The starting design is a 64-residue minibinder that lays its second and third helices across the strands and adjoining loops of its target, a fluoroacetyl-CoA-specific thioesterase-like domain-containing protein from Actinomycetota.

Target sequence: MTVETGMRGEATLVVTEADTACALGSGDIDVLGTPRLIALCEEATMAALVGSLEANSSSVGMRIRVDHLQPTPVGAQVSAEATLEKIDGRRLTFTVSVSDSGGLVAAGKITRVLIDRDKFMGKCCSTN

Starting design: GFDLLAWVRRQRPKTFQEFIDVMKEGLRRAWQAAGDDGDAEEAARREFIRVYFEERAAFLAAHQ

Backbone model:
Amino acid sequence: MTVETGMRGEATLVVTEADTACALGSGDIDVLGTPRLIALCEEATMAALVGSLEANSSSVGMRIRVDHLQPTPVGAQVSAEATLEKIDGRRLTFTVSVSDSGGLVAAGKITRVLIDRDKFMGKCCSTN
Amino acid sequence: GFDLLAWVRRQRPKTFQEFIDVMKEGLRRAWQAAGDDGDAEEAARREFIRVYFEERAAFLAAHQ
């Protein structure tokens, strides 16, 4: 396990109709939906961890504290960045931001929890 | 603690992209300074949002 603070990841999205609040059922406006923006931030946190985890290890989202500051229209490109700031046992805390050509779209923190794949899925699925 | 506004102004960004990069780094520094203190973390979040919009407006006005 070679997880270190300072690790960075990125993820980019060109917004489509499928990514809108209307399409996701999280609102009735045709702009980038907050659920999709949050997923993009999580993609960036996953990218930060690429090559740093053992094969049987992964991570899951635990806490998301993100302010969605500006709307983004269909056709625009947004980029999310994540930096690993803190390691507290199995908890990994990232600073995340999302930007487009007009500036910051979102900013916040995401906590992920390191897991063993088999243990996690066993606990989830075996208890019905 | 960490004075986000003073820090941002000392960076003297010349382009809008540089300004955005400064703000992204400022956010990281502000939260690092807040540490594990939930009240300090929330205060840093509120301060960041305020500083970002105020300094963005000032930057755009100065670089018309």

The binder's Leu27, Trp31, Phe48 and Tyr52 cover a patch around target Thr95, Leu104 and Gly108, flanked by salt bridges. All structures and changes in binding described here are computed predictions, not laboratory measurements. Each round alters the template, the best design so far.

## Round 1

In the binder, Phe16→Ile + Ile49→Glu replaces a ring lying on target Gly102 and Gly103 and a side chain touching target Asp67 and Leu69. The modelled interaction gets weaker. Ile16 reaches only Gly102, and Glu49 puts a negative charge beside Asp67. Reduced loop coverage and repulsion are both plausible costs.

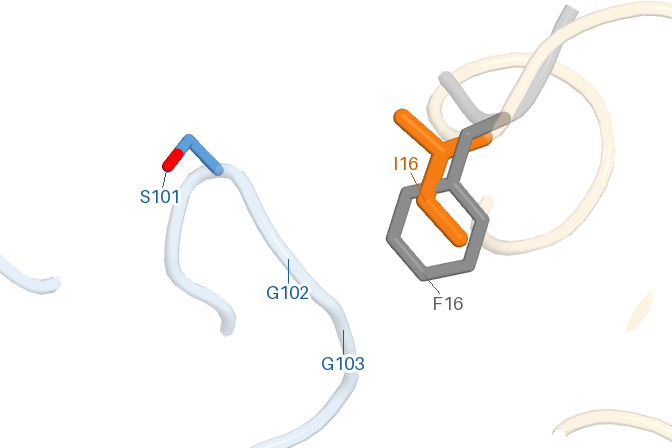
Phe16→Ile near target Ser101, Gly102 and Gly103, with the old side chain gray, the new one orange and target residues blue. Each close-up shows one of several predicted models, with close polar atoms joined by dashes; the discussion ignores those that don't recur across predictions.

## Round 2

Arg28→Tyr + Gln32→His changes two partners of target Glu85, which accepts a salt bridge from the arginine and a hydrogen bond from the glutamine. The result is a weaker modelled interaction. Tyr28 still rests on target Thr83, Glu85 and Thr95, but His32 only grazes the glutamate. Packing alone apparently cannot make up for the polar links.

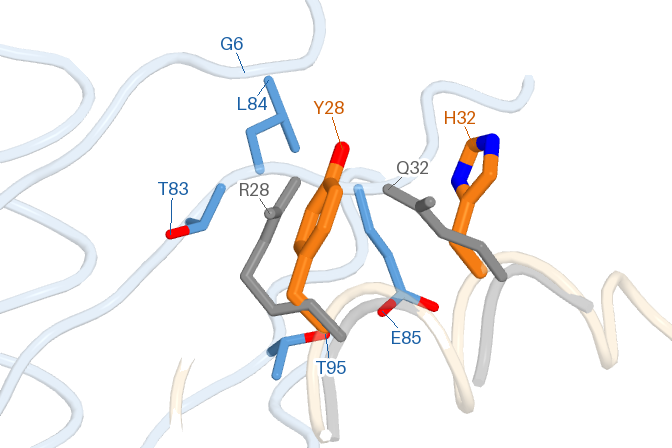
Arg28→Tyr + Gln32→His beside target Thr83, Glu85 and Thr95.

## Round 3

Binder Arg45 pairs with target Asp67, while Tyr52 lies against target Leu104 and hydrogen-bonds to its backbone. With Arg45→Tyr + Tyr52→Leu, the modelled interaction weakens. Tyr45 offers Asp67 a neutral hydrogen bond in place of a charge pair, and Leu52, lacking a hydroxyl, scarcely reaches the target. Either loss could be responsible.

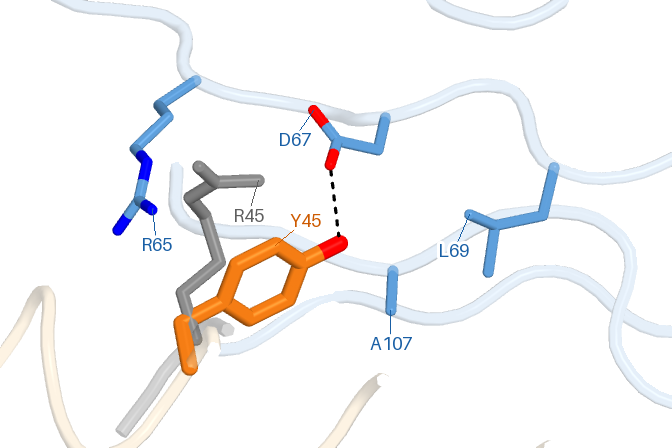
Arg45→Tyr among target Arg65, Asp67, Leu69 and Ala107.

## Round 4

Ile20→Val + Arg56→Lys shortens two side chains, the first touching target Gly103 and the second hydrogen-bonded to the backbone of target Gly102. The modelled interaction gets stronger, and both replacements enter the template. Val20 now meets target Leu104, and Lys56 keeps the backbone bond. Smaller residues may sit more comfortably against this loop, though some packing is lost elsewhere and the contacts do not clearly explain the gain.

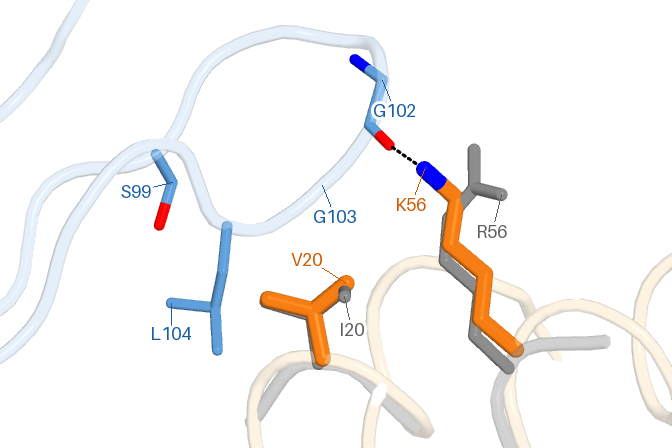
Ile20→Val + Arg56→Lys around target Gly102, Gly103 and Leu104.

## Round 5

Arg28→Glu + Tyr52→Ala acts on the binder's salt bridge to target Glu85 and its backbone bond to target Leu104. The modelled interaction becomes far weaker, and the binder cannot be placed reliably. Presumably Glu28 would repel Glu85, while alanine would leave the space of the tyrosine ring empty.

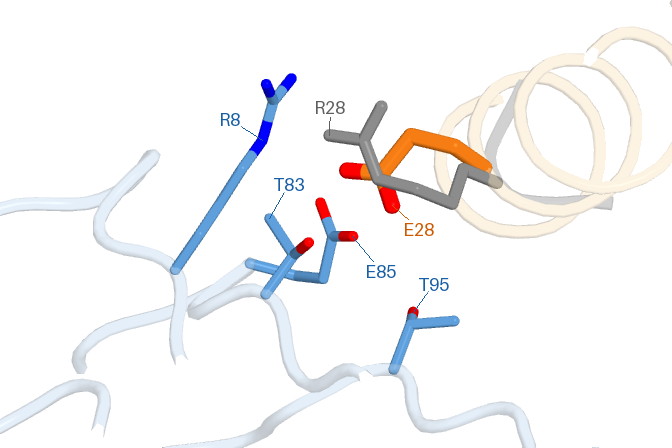
Arg28→Glu, laid onto the template's pose, near target Arg8, Thr83, Glu85 and Thr95.

## Round 6

In the template, Val20 touches target Leu104, and Glu41 bridges target Arg65 and Lys109. Val20→Tyr + Glu41→Trp makes the modelled interaction much weaker. No trustworthy pose emerges, so the cause is conjectural: the large rings may crowd the interface, and tryptophan cannot balance the two positive charges.

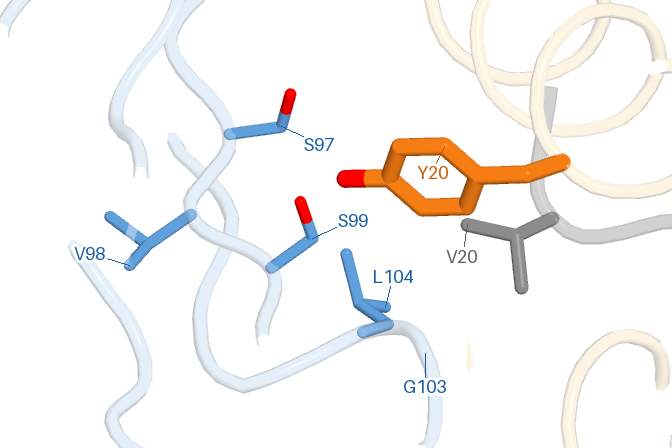
Val20→Tyr beside target Ser97, Ser99, Gly103 and Leu104.

## Round 7

Phe16→Gly + Leu27→Ile alters the ring over target Gly102 and Gly103 and a leucine that just brushes target Ala107. A far weaker modelled interaction follows. Neither new residue keeps a consistent contact with the target. Glycine uncovers the loop and may loosen the binder's helix, and β-branched isoleucine also suits a helix less well than leucine.

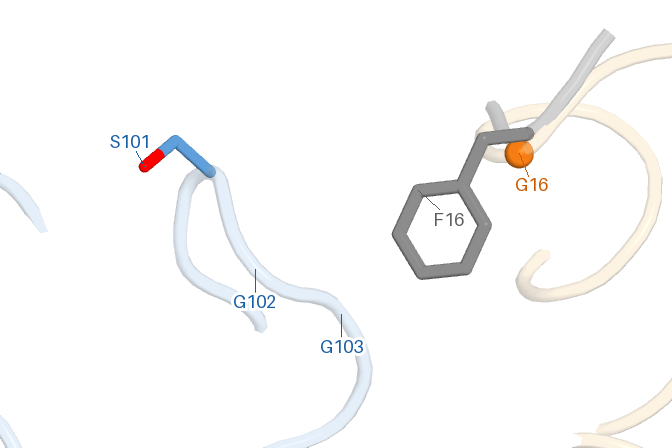
Phe16→Gly next to target Ser101, Gly102 and Gly103.

## Round 8

Glu41→Asp + Ile49→Leu changes the acid paired with target Arg65 and Lys109 and the side chain resting on target Leu69. The modelled interaction strengthens, and this variant becomes the template. Asp41 holds both salt bridges, and Leu49 stays on Leu69. No new contact accounts for the gain. A shorter acid may give up less freedom on pairing, or leucine may better support the helix.

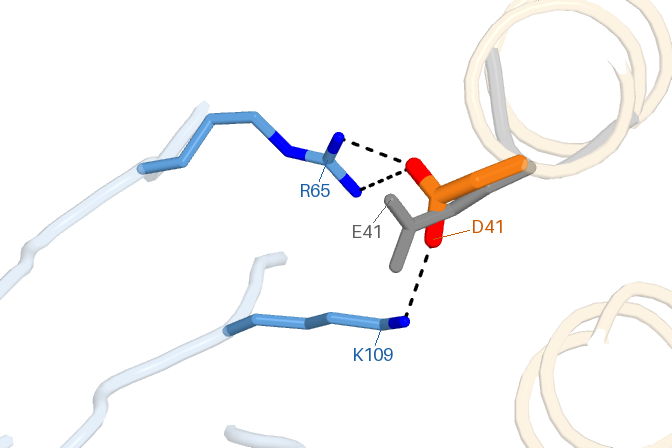
Glu41→Asp with target Arg65 and Lys109.

## Round 9

Binder Lys24 forms a salt bridge with target Glu81, hydrogen-bonds to target Ser99 and leans on target Leu104, while Asp36 pairs with target Lys86. After Lys24→Ile + Asp36→Glu, the modelled interaction is weaker. Glu36 preserves its bridge, whereas Ile24 merely packs against target Ser97 and Leu104. Losing the lysine's polar contacts is the likelier cause.

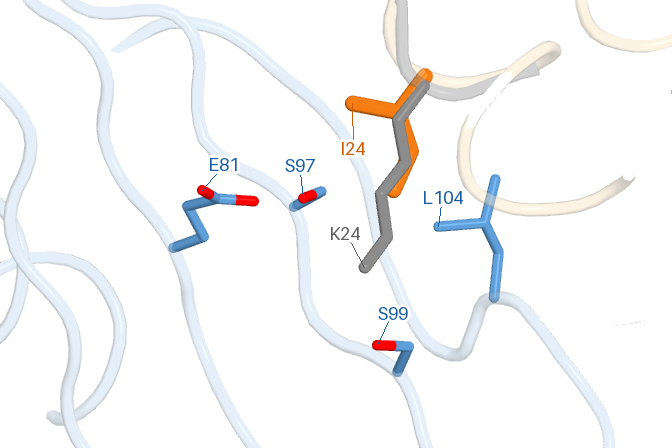
Lys24→Ile among target Glu81, Ser97, Ser99 and Leu104.

## Round 10

Lys24→Tyr + Arg28→Asn puts neutral residues in place of the basic partners of target Glu81 and Glu85. The modelled interaction weakens sharply, leaving no dependable pose to inspect. The two positive charges probably help to align the second helix with this acidic strand.

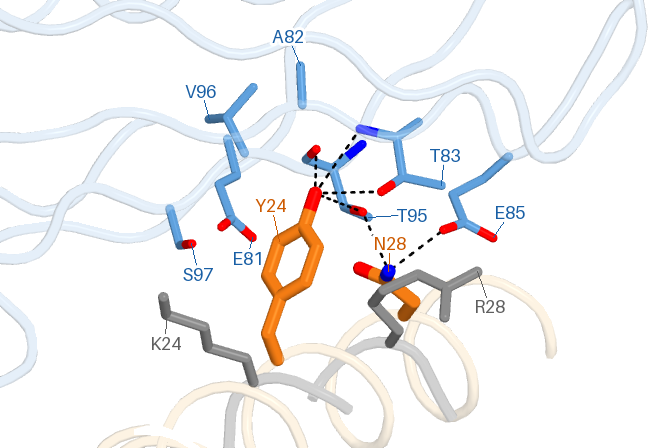
Lys24→Tyr + Arg28→Asn near target Glu81, Thr83, Glu85 and Thr95.

## Round 11

Trp31→Phe + Arg45→Tyr exchanges the ring covering target Thr95, Gly108 and Lys109 and the arginine paired with target Asp67. Here the modelled interaction gets weaker. Phe31 keeps the same neighbours, and Tyr45 hydrogen-bonds to Asp67 and the backbone of target Ala107. As in round 3, the missing salt bridge is a suspect, and added contacts do not appear to compensate.

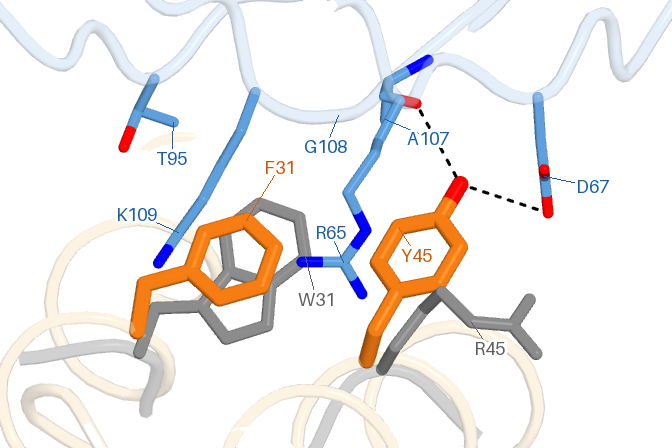
Trp31→Phe + Arg45→Tyr facing target Asp67, Thr95, Ala107, Gly108 and Lys109.

## Round 12

The template's Phe16 covers target Gly102 and Gly103, and its Phe53 touches target Leu69. Phe16→Gln + Phe53→Met leaves the modelled interaction far weaker. Gln16 hydrogen-bonds to the backbone of target Ser101 and Gly102, but binder Lys56 loses its own bond there, and Met53 only skims target Gln70. The new polar bonds seem a poor exchange for these losses, including the packing of two rings.

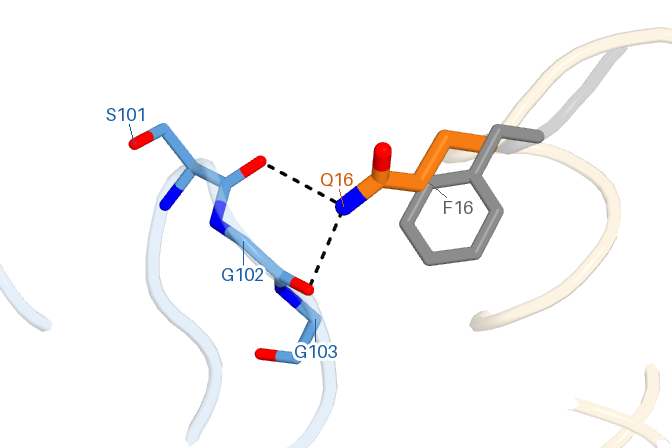
Phe16→Gln beside target Ser101, Gly102 and Gly103.

## Round 13

Trp31→Phe + Gly38→Pro combines a smaller ring over target Thr95, Gly108 and Lys109 with a change at a third-helix position that has no lasting target contact. The modelled interaction gets stronger, and both replacements are carried forward. Phe31 stays on Gly108 and Lys109, while binder Leu27 now rests on target Thr95 and Ala107. The smaller ring may let the helix settle, and Pro38, still without a steady contact, may stiffen the backbone. Neither replacement is tested alone.

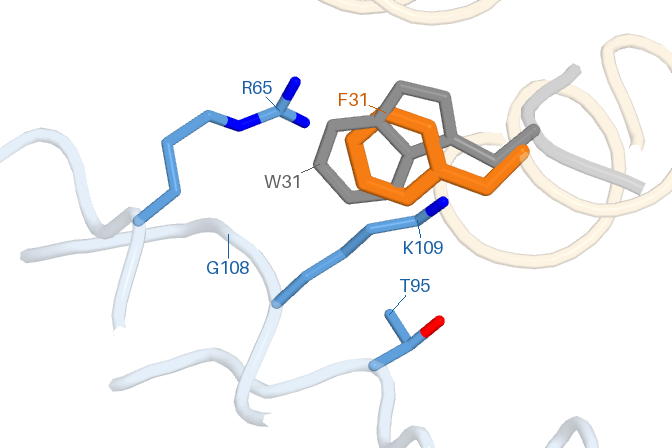
Trp31→Phe near target Arg65, Thr95, Gly108 and Lys109.

## Round 14

Leu27→His + Arg28→Tyr replaces the leucine on target Thr95 and Ala107 and the arginine bridging to target Glu85. This gives a weaker modelled interaction. Both new rings pack against the target, but Glu85 loses its salt bridge and its hydrogen bond from binder Gln32, echoing round 2. His27 also reaches target Gly108 as binder Phe31 leaves it, which suggests competition for space.

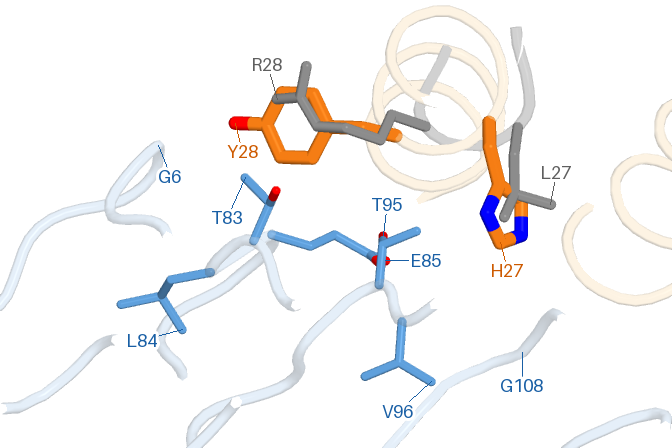
Leu27→His + Arg28→Tyr by target Thr83, Glu85, Thr95 and Gly108.

## Round 15

Phe16→Met + Tyr52→Leu puts nonaromatic side chains where rings meet target Gly102, Gly103 and Leu104. The modelled interaction weakens. Met16 makes only glancing contact with the loop, and Leu52 touches Leu104 without bonding to its backbone. Hydrophobic character alone seems insufficient along this loop.

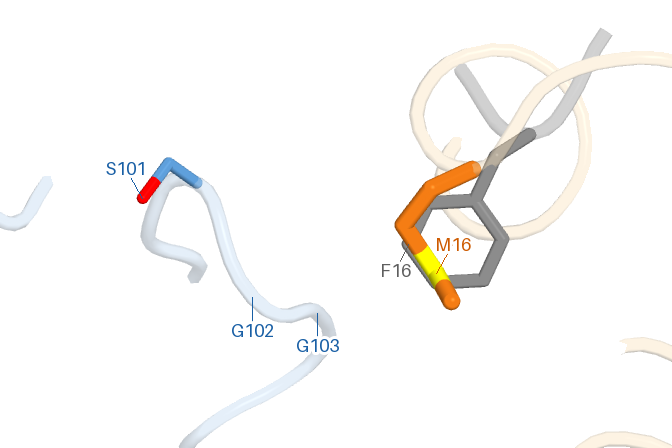
Phe16→Met alongside target Ser101, Gly102 and Gly103.

## Round 16

Binder Asp36 pairs with target Lys86, and Phe48 lies on target Leu104. With Asp36→Asn + Phe48→Tyr, the modelled interaction gets much weaker. Asn36 still hydrogen-bonds to Lys86, and Tyr48 remains on Leu104, so the contacts hardly explain the size of the drop. The lost charge pair and a hydroxyl with no evident partner may both contribute.

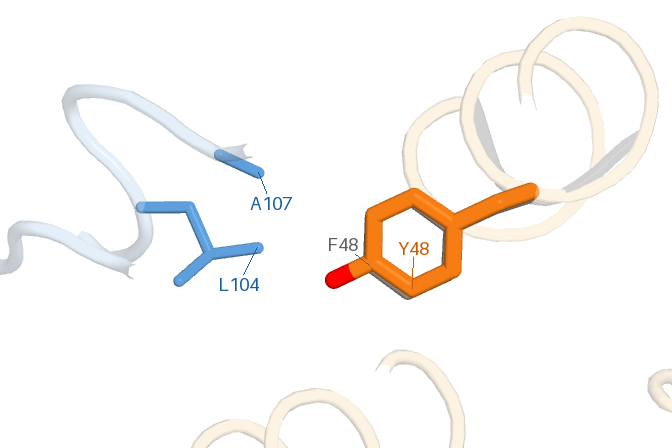
Phe48→Tyr with target Leu104 and Ala107.

## The resulting design

The best design carries Ile20→Val + Trp31→Phe + Gly38→Pro + Glu41→Asp + Ile49→Leu + Arg56→Lys. Its modelled interaction is far stronger than that of the starting design, and its interface is predicted with confidence.

Final design: GFDLLAWVRRQRPKTFQEFVDVMKEGLRRAFQAAGDDPDADEAARREFLRVYFEEKAAFLAAHQ

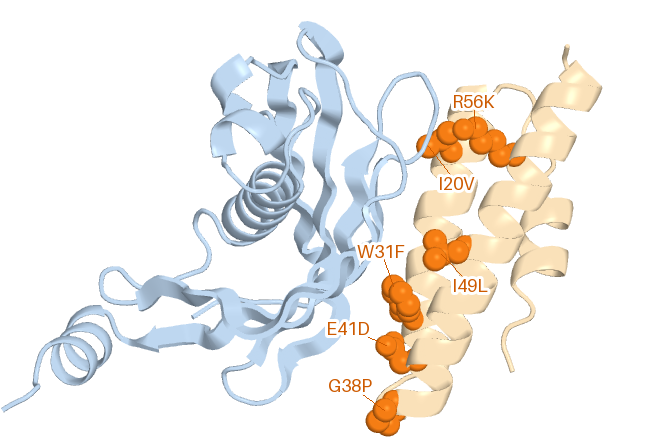
The whole final complex, with the target pale blue, the binder pale orange and side chains that differ from the start as orange spheres.

Against this target, the predictions favor aromatic rings over the glycines and Leu104. Binder Phe16 covers target Gly102 and Gly103, Phe31 covers target Gly108, and Phe48 and Tyr52 meet target Leu104. Tyr52 and Lys56 also hydrogen-bond to the target loop's backbone, while modest aliphatic side chains suit binder positions 20, 27 and 49.

Around this patch, the predictions favor complementary charges. Binder Lys24, Arg28 and Arg45 face target Glu81, Glu85 and Asp67, respectively. Binder Asp36 faces target Lys86, and Asp41 faces target Arg65 and Lys109.

Because the replacements come in pairs, the preference at any one position is an inference. The predicted gains come mostly from conservative changes in size or shape that preserve this chemistry. The changes to avoid are neutralizing or reversing the paired charges, removing the rings at binder positions 16 and 52, and introducing bulky ones at 20 and 41.